Interviewer: The TATA-box-binding protein offers a sheet of strands where greasy side chains lie among polar ones, flanked by loops bearing aromatic rings and charges. How does a small helical binder suit such a mixed surface?

The target's sequence is: MTEDEERLTVVNVVASTRVAEELDLPDIAIQLNCEYEPEQFPGVVYRVTDPKLAILMFRSGRAVCTGGKNEDNIHTGIERMIADLRKAGIETWDLKDVEIEVQNMVATYALHYPEDYDGTAKRDTLEMKQGTPLAGLPRKLNLNNLTFHLPFDKVEYEPEQFPGLIYRLDFPKVVCLIFGSGKMVITGARHKDEILEAVQIIKDELADLL

The starting binder's sequence is: MTAREQLVALFRTFPEERQREALRDAVRRLLGVELTDEQARHFIETHPQIAVDLVFSVHDVDEIAQ

The predicted pose of the binder on its target:
């Protein structure tokens, strides 16, 4: 397991698909006992309990799946939804003709090694002795200082309004939230490779400060 | 409308107090950070897509609607 894989956790996967030419949402809501309040939201909310997911169905036959931790969760949830629709006599496309596209991945990443830390002042000394960029970094990031080292038009940091630094990358096109603890959130990715690339870019840009 | 925009639209249907509560809880659970209620309100107003990305990483849709 690589260092990055130990520090990275995918916490949400959002996917879109289309399962039919058209869906009769009032009928679906009754038959599957789903939430449907069209004056408030034009989709039916279908729940999957294992894996735990929400799938929004729209009259156009399109669906949005959220809450997955990986692509297998998404596929399982959509298969289950299609099975329930067919059991209720609602026409869908064959599963082999259903294409699923990841639209967003959200991950957390720890800029510091949590496994080697015992919670005392010794941590700073140990990290310096290891001689790596991460081992030599302070326990708290100075986000004001980070702001000065990043492109000013890509960074937003107003700690009275939000305690995290918001960094918008163009390539890959993602948003990174960076906190004083060294914890990050990366969102807007469509592939895990984009997350790992964004992490590497941030580590390179902040090498003197991390 | 993109999938992410549809999730924002759904989130906006929830009571505003529940929106702020969900974001505060999501940030605490993911990042160990306690937002104030005003910080949460402001972040939802200014960065709704990011807020929703965080919220649905932690919460089911039904949990927020309650």
């Amino acid at each position: 397991m690589t260092e990055d894989e130990e520090r990275l956790t995918v916490v949400n996967v959002v996917a879109s698909t289309r399962v039919a030419e058209e869906l009769d949402l009032p009928d679906i809501a009754i038959q599957l006992n789903c939430e449907y309040e069209p004056e408030q939201f034009p989709g039916v909310v279908y729940r999957v309990t294992d894996p735990k997911l929400a799938i929004l169905m729209f009259r156009s036959g399109r669906a949005v799946c959220t809450g997955g931790k990986n692509e297998d969760n998404i596929h399982t949830g959509i298969e289950r939804m299609i099975a329930d629709l067919r059991k209720a006599g609602i026409e869908t496309w064959d599963l082999k003709d259903v294409e699923i596209e990841v639209q967003n991945m959200v991950a957390t990443y720890a800029l510091h090694y949590p496994e080697d830390y015992d919670g005392t002042a010794k941590r700073d000394t140990l990290e310096m002795k290891q001689g790596t960029p991460l081992a030599g970094l302070p326990r708290k990031l100075n986000l004001n200082n980070l702001t000065f080292h990043l492109p000013f038009d890509k960074v937003e940091y107003e700690p009275e309004q939000f305690p995290g630094l918001i960094y918008r990358l163009d390539f890959p096109k993602v948003v990174c939230l960076i906190f004083g603890s060294g914890k990050m959130v990366i969102t807007g990715a469509r592939h895990k490779d984009e997350i790992l690339e964004a992490v590497q870019i941030i580590k390179d840009e902040l090498a003197d400060l991390l | 409308m993109t999938a992410r925009e549809q999730l924002v639209a759904l989130f906006r249907t929830f009571p505003e107090e529940r929106q702020r509560e969900a974001l505060r809880d999501a940030v605490r659970r993911l990042l160990g950070v306690e937002l104030t209620d005003e910080q949460a309100r402001h972040f939802i107003e200014t960065h709704p897509q990011i807020a929703v990305d965080l919220v649905f990483s932690v919460h089911d849709v039904d949990e927020i609607a309650q």

Designer: We can follow that edit by edit, comparing each step with the baseline, the best design so far. All structures and binding effects here are computed, not measured in a laboratory.

Interviewer: How does D53N+L54R change binding?

Designer: It sharply erodes predicted binding. In the binder's fourth helix, Asp53 hydrogen-bonds to the target's Asn104 and Thr187, while Leu54 rests against the target's Leu177 and Val185. The edited binder has no reliable placement, so its contacts are unknown. Forcing a charge into that greasy patch is a plausible cause, but either edit could contribute.

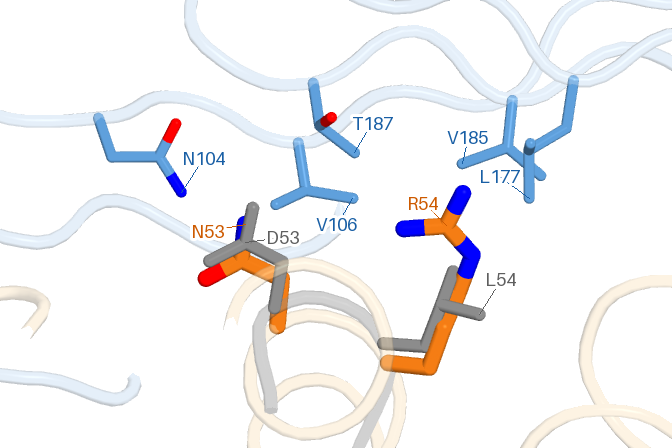
D53N+L54R near the target's Asn104, Leu177, Val185 and Thr187, with old side chains gray, new ones orange and target residues blue. Here and below, any dashes link polar atoms that lie close in one sampled model; the text goes by what most predictions agree on, which may be fewer bonds.

Interviewer: How would you rate L31V?

Designer: Beneficial, by prediction. The binder's Leu31, in the second helix, touches the target's Phe179, Lys183 and Val185. Valine gives up Val185, but the binder gains backbone hydrogen bonds elsewhere, from its Gln39 to the target's Pro159 and from its Phe56 to the target's Asn12. The shorter side chain may let it settle better. Val31 joins the baseline.

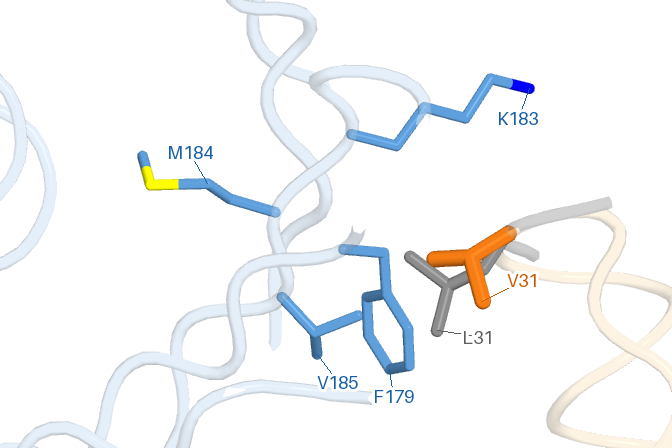
L31V beside the target's Phe179, Lys183 and Val185.

Interviewer: Does R4Q+F43M make a weaker binder?

Designer: Yes, weaker in the prediction. Position 4, in the first helix, still meets the target's Asn104, and position 43, in the third, still meets its Phe162. The pair removes a positive charge and an aromatic ring, but the contacts don't reveal which matters.

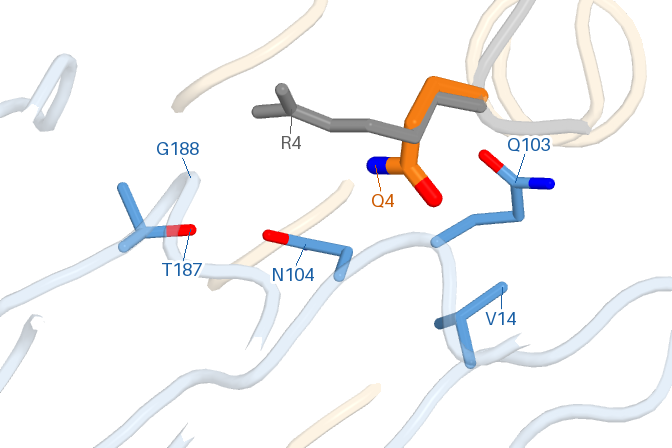
R4Q near the target's Gln103, Asn104 and Thr187.

Interviewer: Does L35F+D53N give better affinity than the baseline?

Designer: No, far poorer predicted affinity. The binder's loop residue 35 stays against the target's Phe162 and Pro163. Its Asn53 keeps the hydrogen bonds to the target's Asn104 and Thr187, though it fits less closely against the latter. Elsewhere, the binder's Arg4 changes partners and its Ser57 loses a backbone bond to the target's Lys69. Aspartate's charge may matter, but this pair cannot establish that.

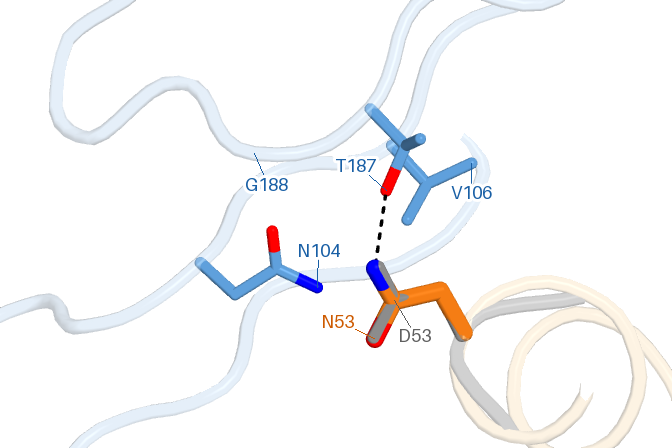
D53N beside the target's Asn104, Val106 and Thr187.

Interviewer: After T13S+V31L, does binding go down?

Designer: Yes, it is predicted to. Position 13, in the first helix, only grazes the target's Gln40 and Phe41 with either side chain. Leu31 regains the target's Val185 but leaves its Lys183, and the binder's Gln39 loses its bond to the target's Pro159. That fits the earlier preference for valine, although serine may share the cost.

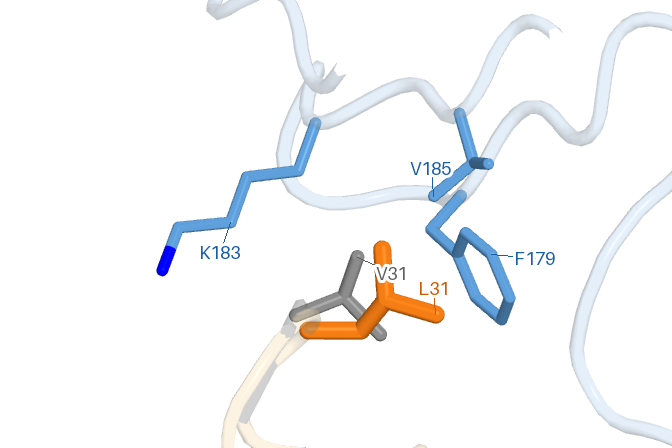
V31L beside the target's Phe179, Lys183 and Val185.

Interviewer: Does L35E+D53E improve on the baseline?

Designer: No, computed binding declines steeply. The binder's Glu35 keeps the target's Pro163 but loses Phe162, a ring better suited to a greasy neighbour. The binder's Glu53 still bonds to the target's Thr187 but no longer to Asn104. Either loss could hurt.

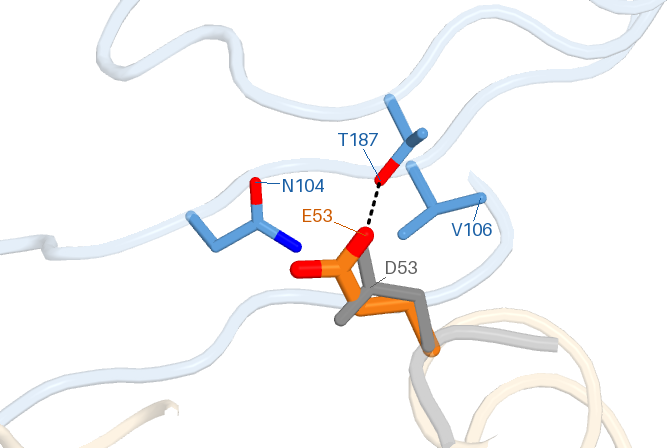
D53E near the target's Asn104, Val106 and Thr187.

Interviewer: What does V33L do to binding?

Designer: It erodes it, in the model. Both side chains at this loop position touch the target's Pro163 and Phe179. With leucine, however, the binder's Val31 loses the target's Lys183, and its Gln39 loses the bond to Pro159. The added bulk seems to nudge its neighbours out of place.

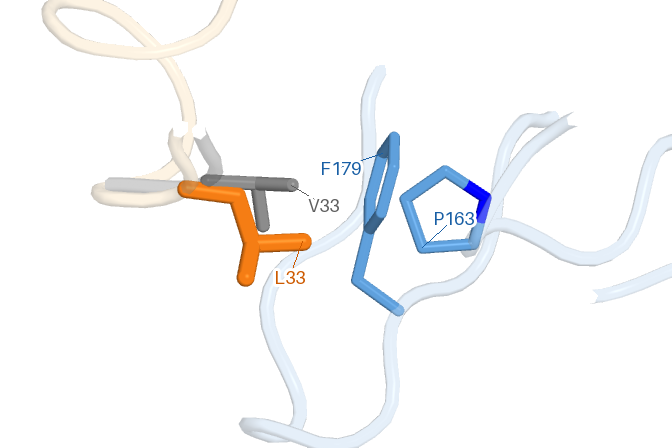
V33L beside the target's Pro163 and Phe179.

Interviewer: What is your verdict on H47D?

Designer: Very harmful, the prediction says. The binder's His47, in a loop, hydrogen-bonds to the target's Glu156 and leans on its Ile166. Aspartate loses both and puts a negative charge near Glu156. It does form a salt bridge with the target's Arg168, which apparently cannot repay those costs.

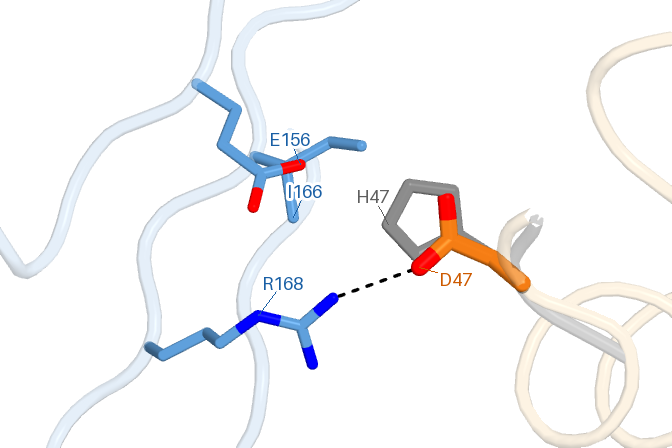
H47D among the target's Glu156, Ile166 and Arg168.

Interviewer: Does D53E alone weaken the binder?

Designer: Yes, it is predicted to be much weaker. Again position 53 keeps its hydrogen bond to the target's Thr187 and loses the one to Asn104, and the binder's Phe56 loses its backbone bond to the target's Asn12. The charge is unchanged, so the extra carbon probably makes the side chain too long for this polar site.

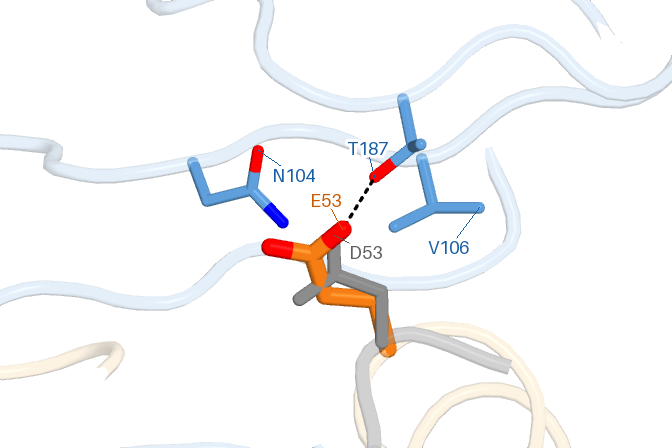
D53E on its own, near the target's Asn104, Val106 and Thr187.

Interviewer: Does Q6Y+L10F offer better affinity?

Designer: Yes, better predicted affinity. Both positions lie in the first helix. Tyr6 meets the target's Phe58, as glutamine does. Phe10 keeps leucine's contacts with the target's Phe41 and Leu56 and also reaches Val45. Broad rings plausibly cover this hydrophobic patch more fully, though the credit belongs to the pair. Both enter the baseline.

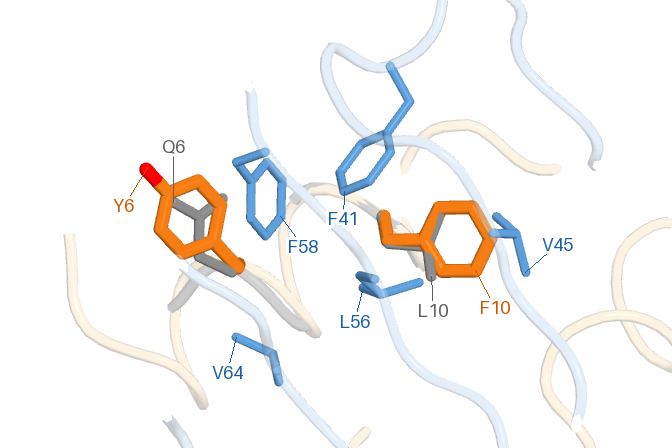
Q6Y+L10F against the target's Phe41, Val45, Leu56 and Phe58.

Interviewer: With Y6L+F10L, does binding fall?

Designer: Yes, predicted binding falls a long way. The binder's Leu6 still touches the target's Phe58, but its Leu10 falls short of the target's Val45, and its Thr13 loses the target's Phe41. Leucine is greasy too, so ring size or shape seems to count at one or both positions.

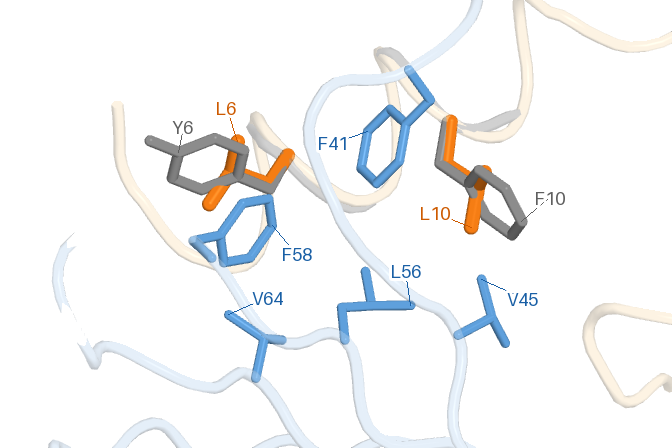
Y6L+F10L against the target's Phe41, Val45, Leu56 and Phe58.

Interviewer: Is binding improved in the F10V+V33W version?

Designer: No, it declines heavily in the model. The binder's Val10 retains only the target's Phe41, losing Val45 and Leu56. Its Trp33 keeps the target's Pro163 and Phe179 and extends to Gly180 and Ser181. That wider reach may fail to offset an underfilled patch, or the bulk may itself be a burden.

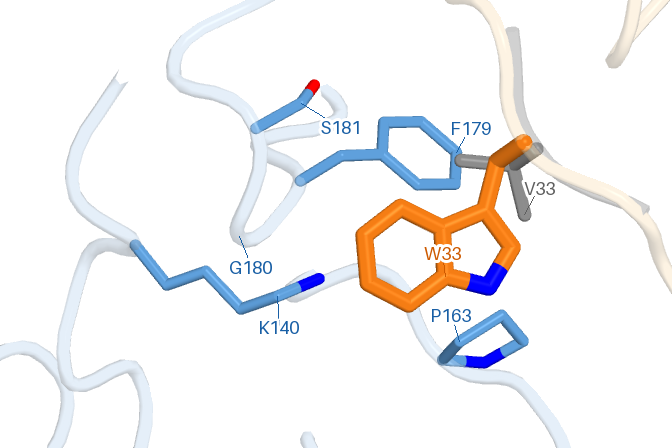
V33W near the target's Pro163, Phe179, Gly180 and Ser181.

Interviewer: How does L35F+D60G affect binding?

Designer: It lowers predicted binding. The binder's Phe35 has the same target partners as leucine, Phe162 and Pro163. In the loop after the fourth helix, Asp60 lies against the target's Lys52, which glycine hardly reaches. Losing an acid beside a lysine and loosening the loop could both hurt, but the phenylalanine is not cleared.

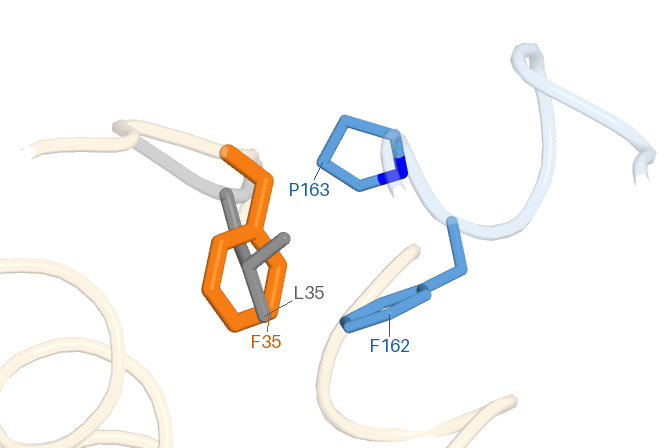
L35F beside the target's Phe162 and Pro163.

Interviewer: How do you rate A9E+D62A?

Designer: Beneficial, as computed. Position 9, in the first helix, only brushes the target's Phe41 either way. In the fifth helix, Ala62 stays against the target's Arg47 but gives up aspartate's salt bridge. The binder's Ala3 gains a backbone hydrogen bond to the target's Gln103. The bridge is apparently dispensable, though the contacts don't clearly explain the gain. Both edits join the baseline.

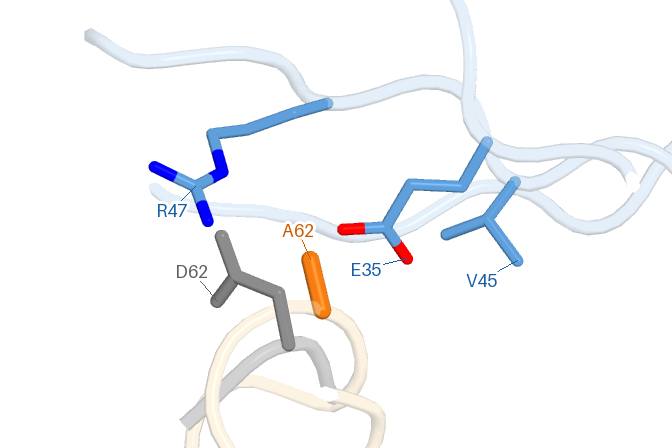
D62A near the target's Glu35, Val45 and Arg47.

Interviewer: Does A62N make it a weaker binder?

Designer: Not weaker, just about equivalent in the prediction. Asparagine rests against the target's Arg47 as alanine does and adds no hydrogen bond. The position seems to tolerate either small neutral residue, and Ala62 stays.

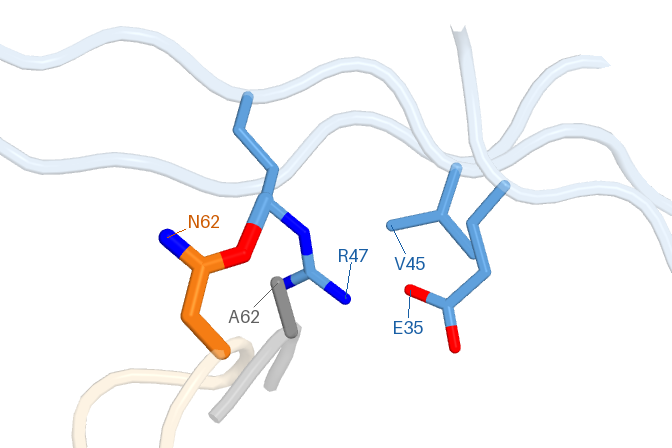
A62N near the target's Glu35, Val45 and Arg47.

Interviewer: Does T13V raise affinity?

Designer: No, predicted affinity is about equal. Valine has nearly threonine's shape and touches the same target residues, Gln40 and Phe41, suggesting the hydroxyl contributes little. The baseline keeps Thr13.

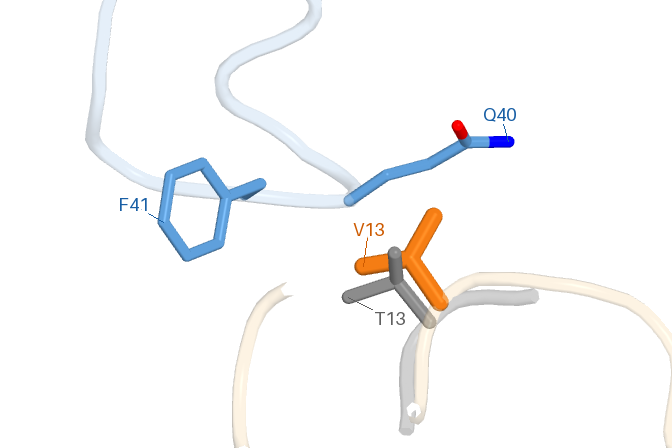
T13V beside the target's Gln40 and Phe41.

Interviewer: After F56S, does binding drop?

Designer: Yes, in the model it drops. The binder's Phe56, in the fourth helix, bonds to the target's Asn12 through its backbone, and serine also bonds to Asn12. Nearer the binder's start, Glu9 gains contact with the target's Phe41 while Thr13 loses it. The ring may support the binder's own fold, but the contacts leave that open.

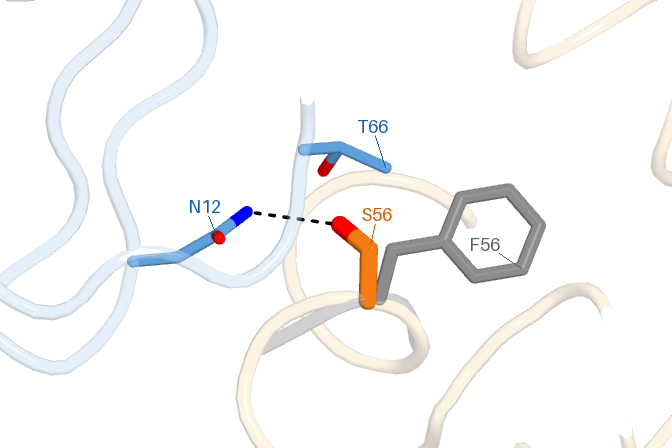
F56S near the target's Asn12 and Thr66.

Interviewer: Where does that leave the design?

Designer: The best design carries Q6Y+A9E+L10F+L31V+D62A. Its predicted binding is far better than the starting binder's, and its interface is modelled with confidence.

Its sequence is: MTAREYLVEFFRTFPEERQREALRDAVRRLVGVELTDEQARHFIETHPQIAVDLVFSVHDVAEIAQ

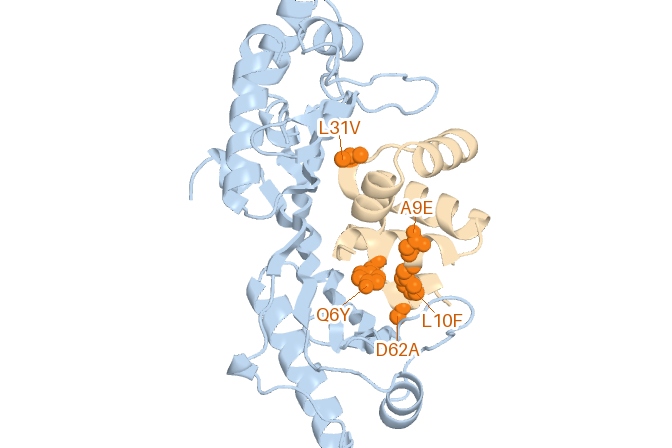
The whole final complex, with the target pale blue, the binder pale orange and side chains that differ from the start as orange spheres.

Interviewer: So what does this target want from a binder?

Designer: The predictions favor the aromatic pair Tyr6 and Phe10 over the target's Phe41, Val45, Leu56 and Phe58, and compact valines at binder positions 31 and 33 beside the target's Phe179. They favor Asp53, whose length suits the target's Asn104 and Thr187, and His47 facing the target's Glu156. The binder's Leu35, Phe43 and Leu54 supply hydrophobic contact and are sensible to keep, along with Arg4 and Asp60, although none is tested alone. Phe56 is preferred to serine, while position 13 accepts threonine or valine, and position 62 alanine or asparagine.

They disfavor shrinking the aromatic pair, enlarging the valines, lengthening residue 53 and placing an acid at 47. Across this surface, the model seems to reward a close fit more than an extra contact or salt bridge.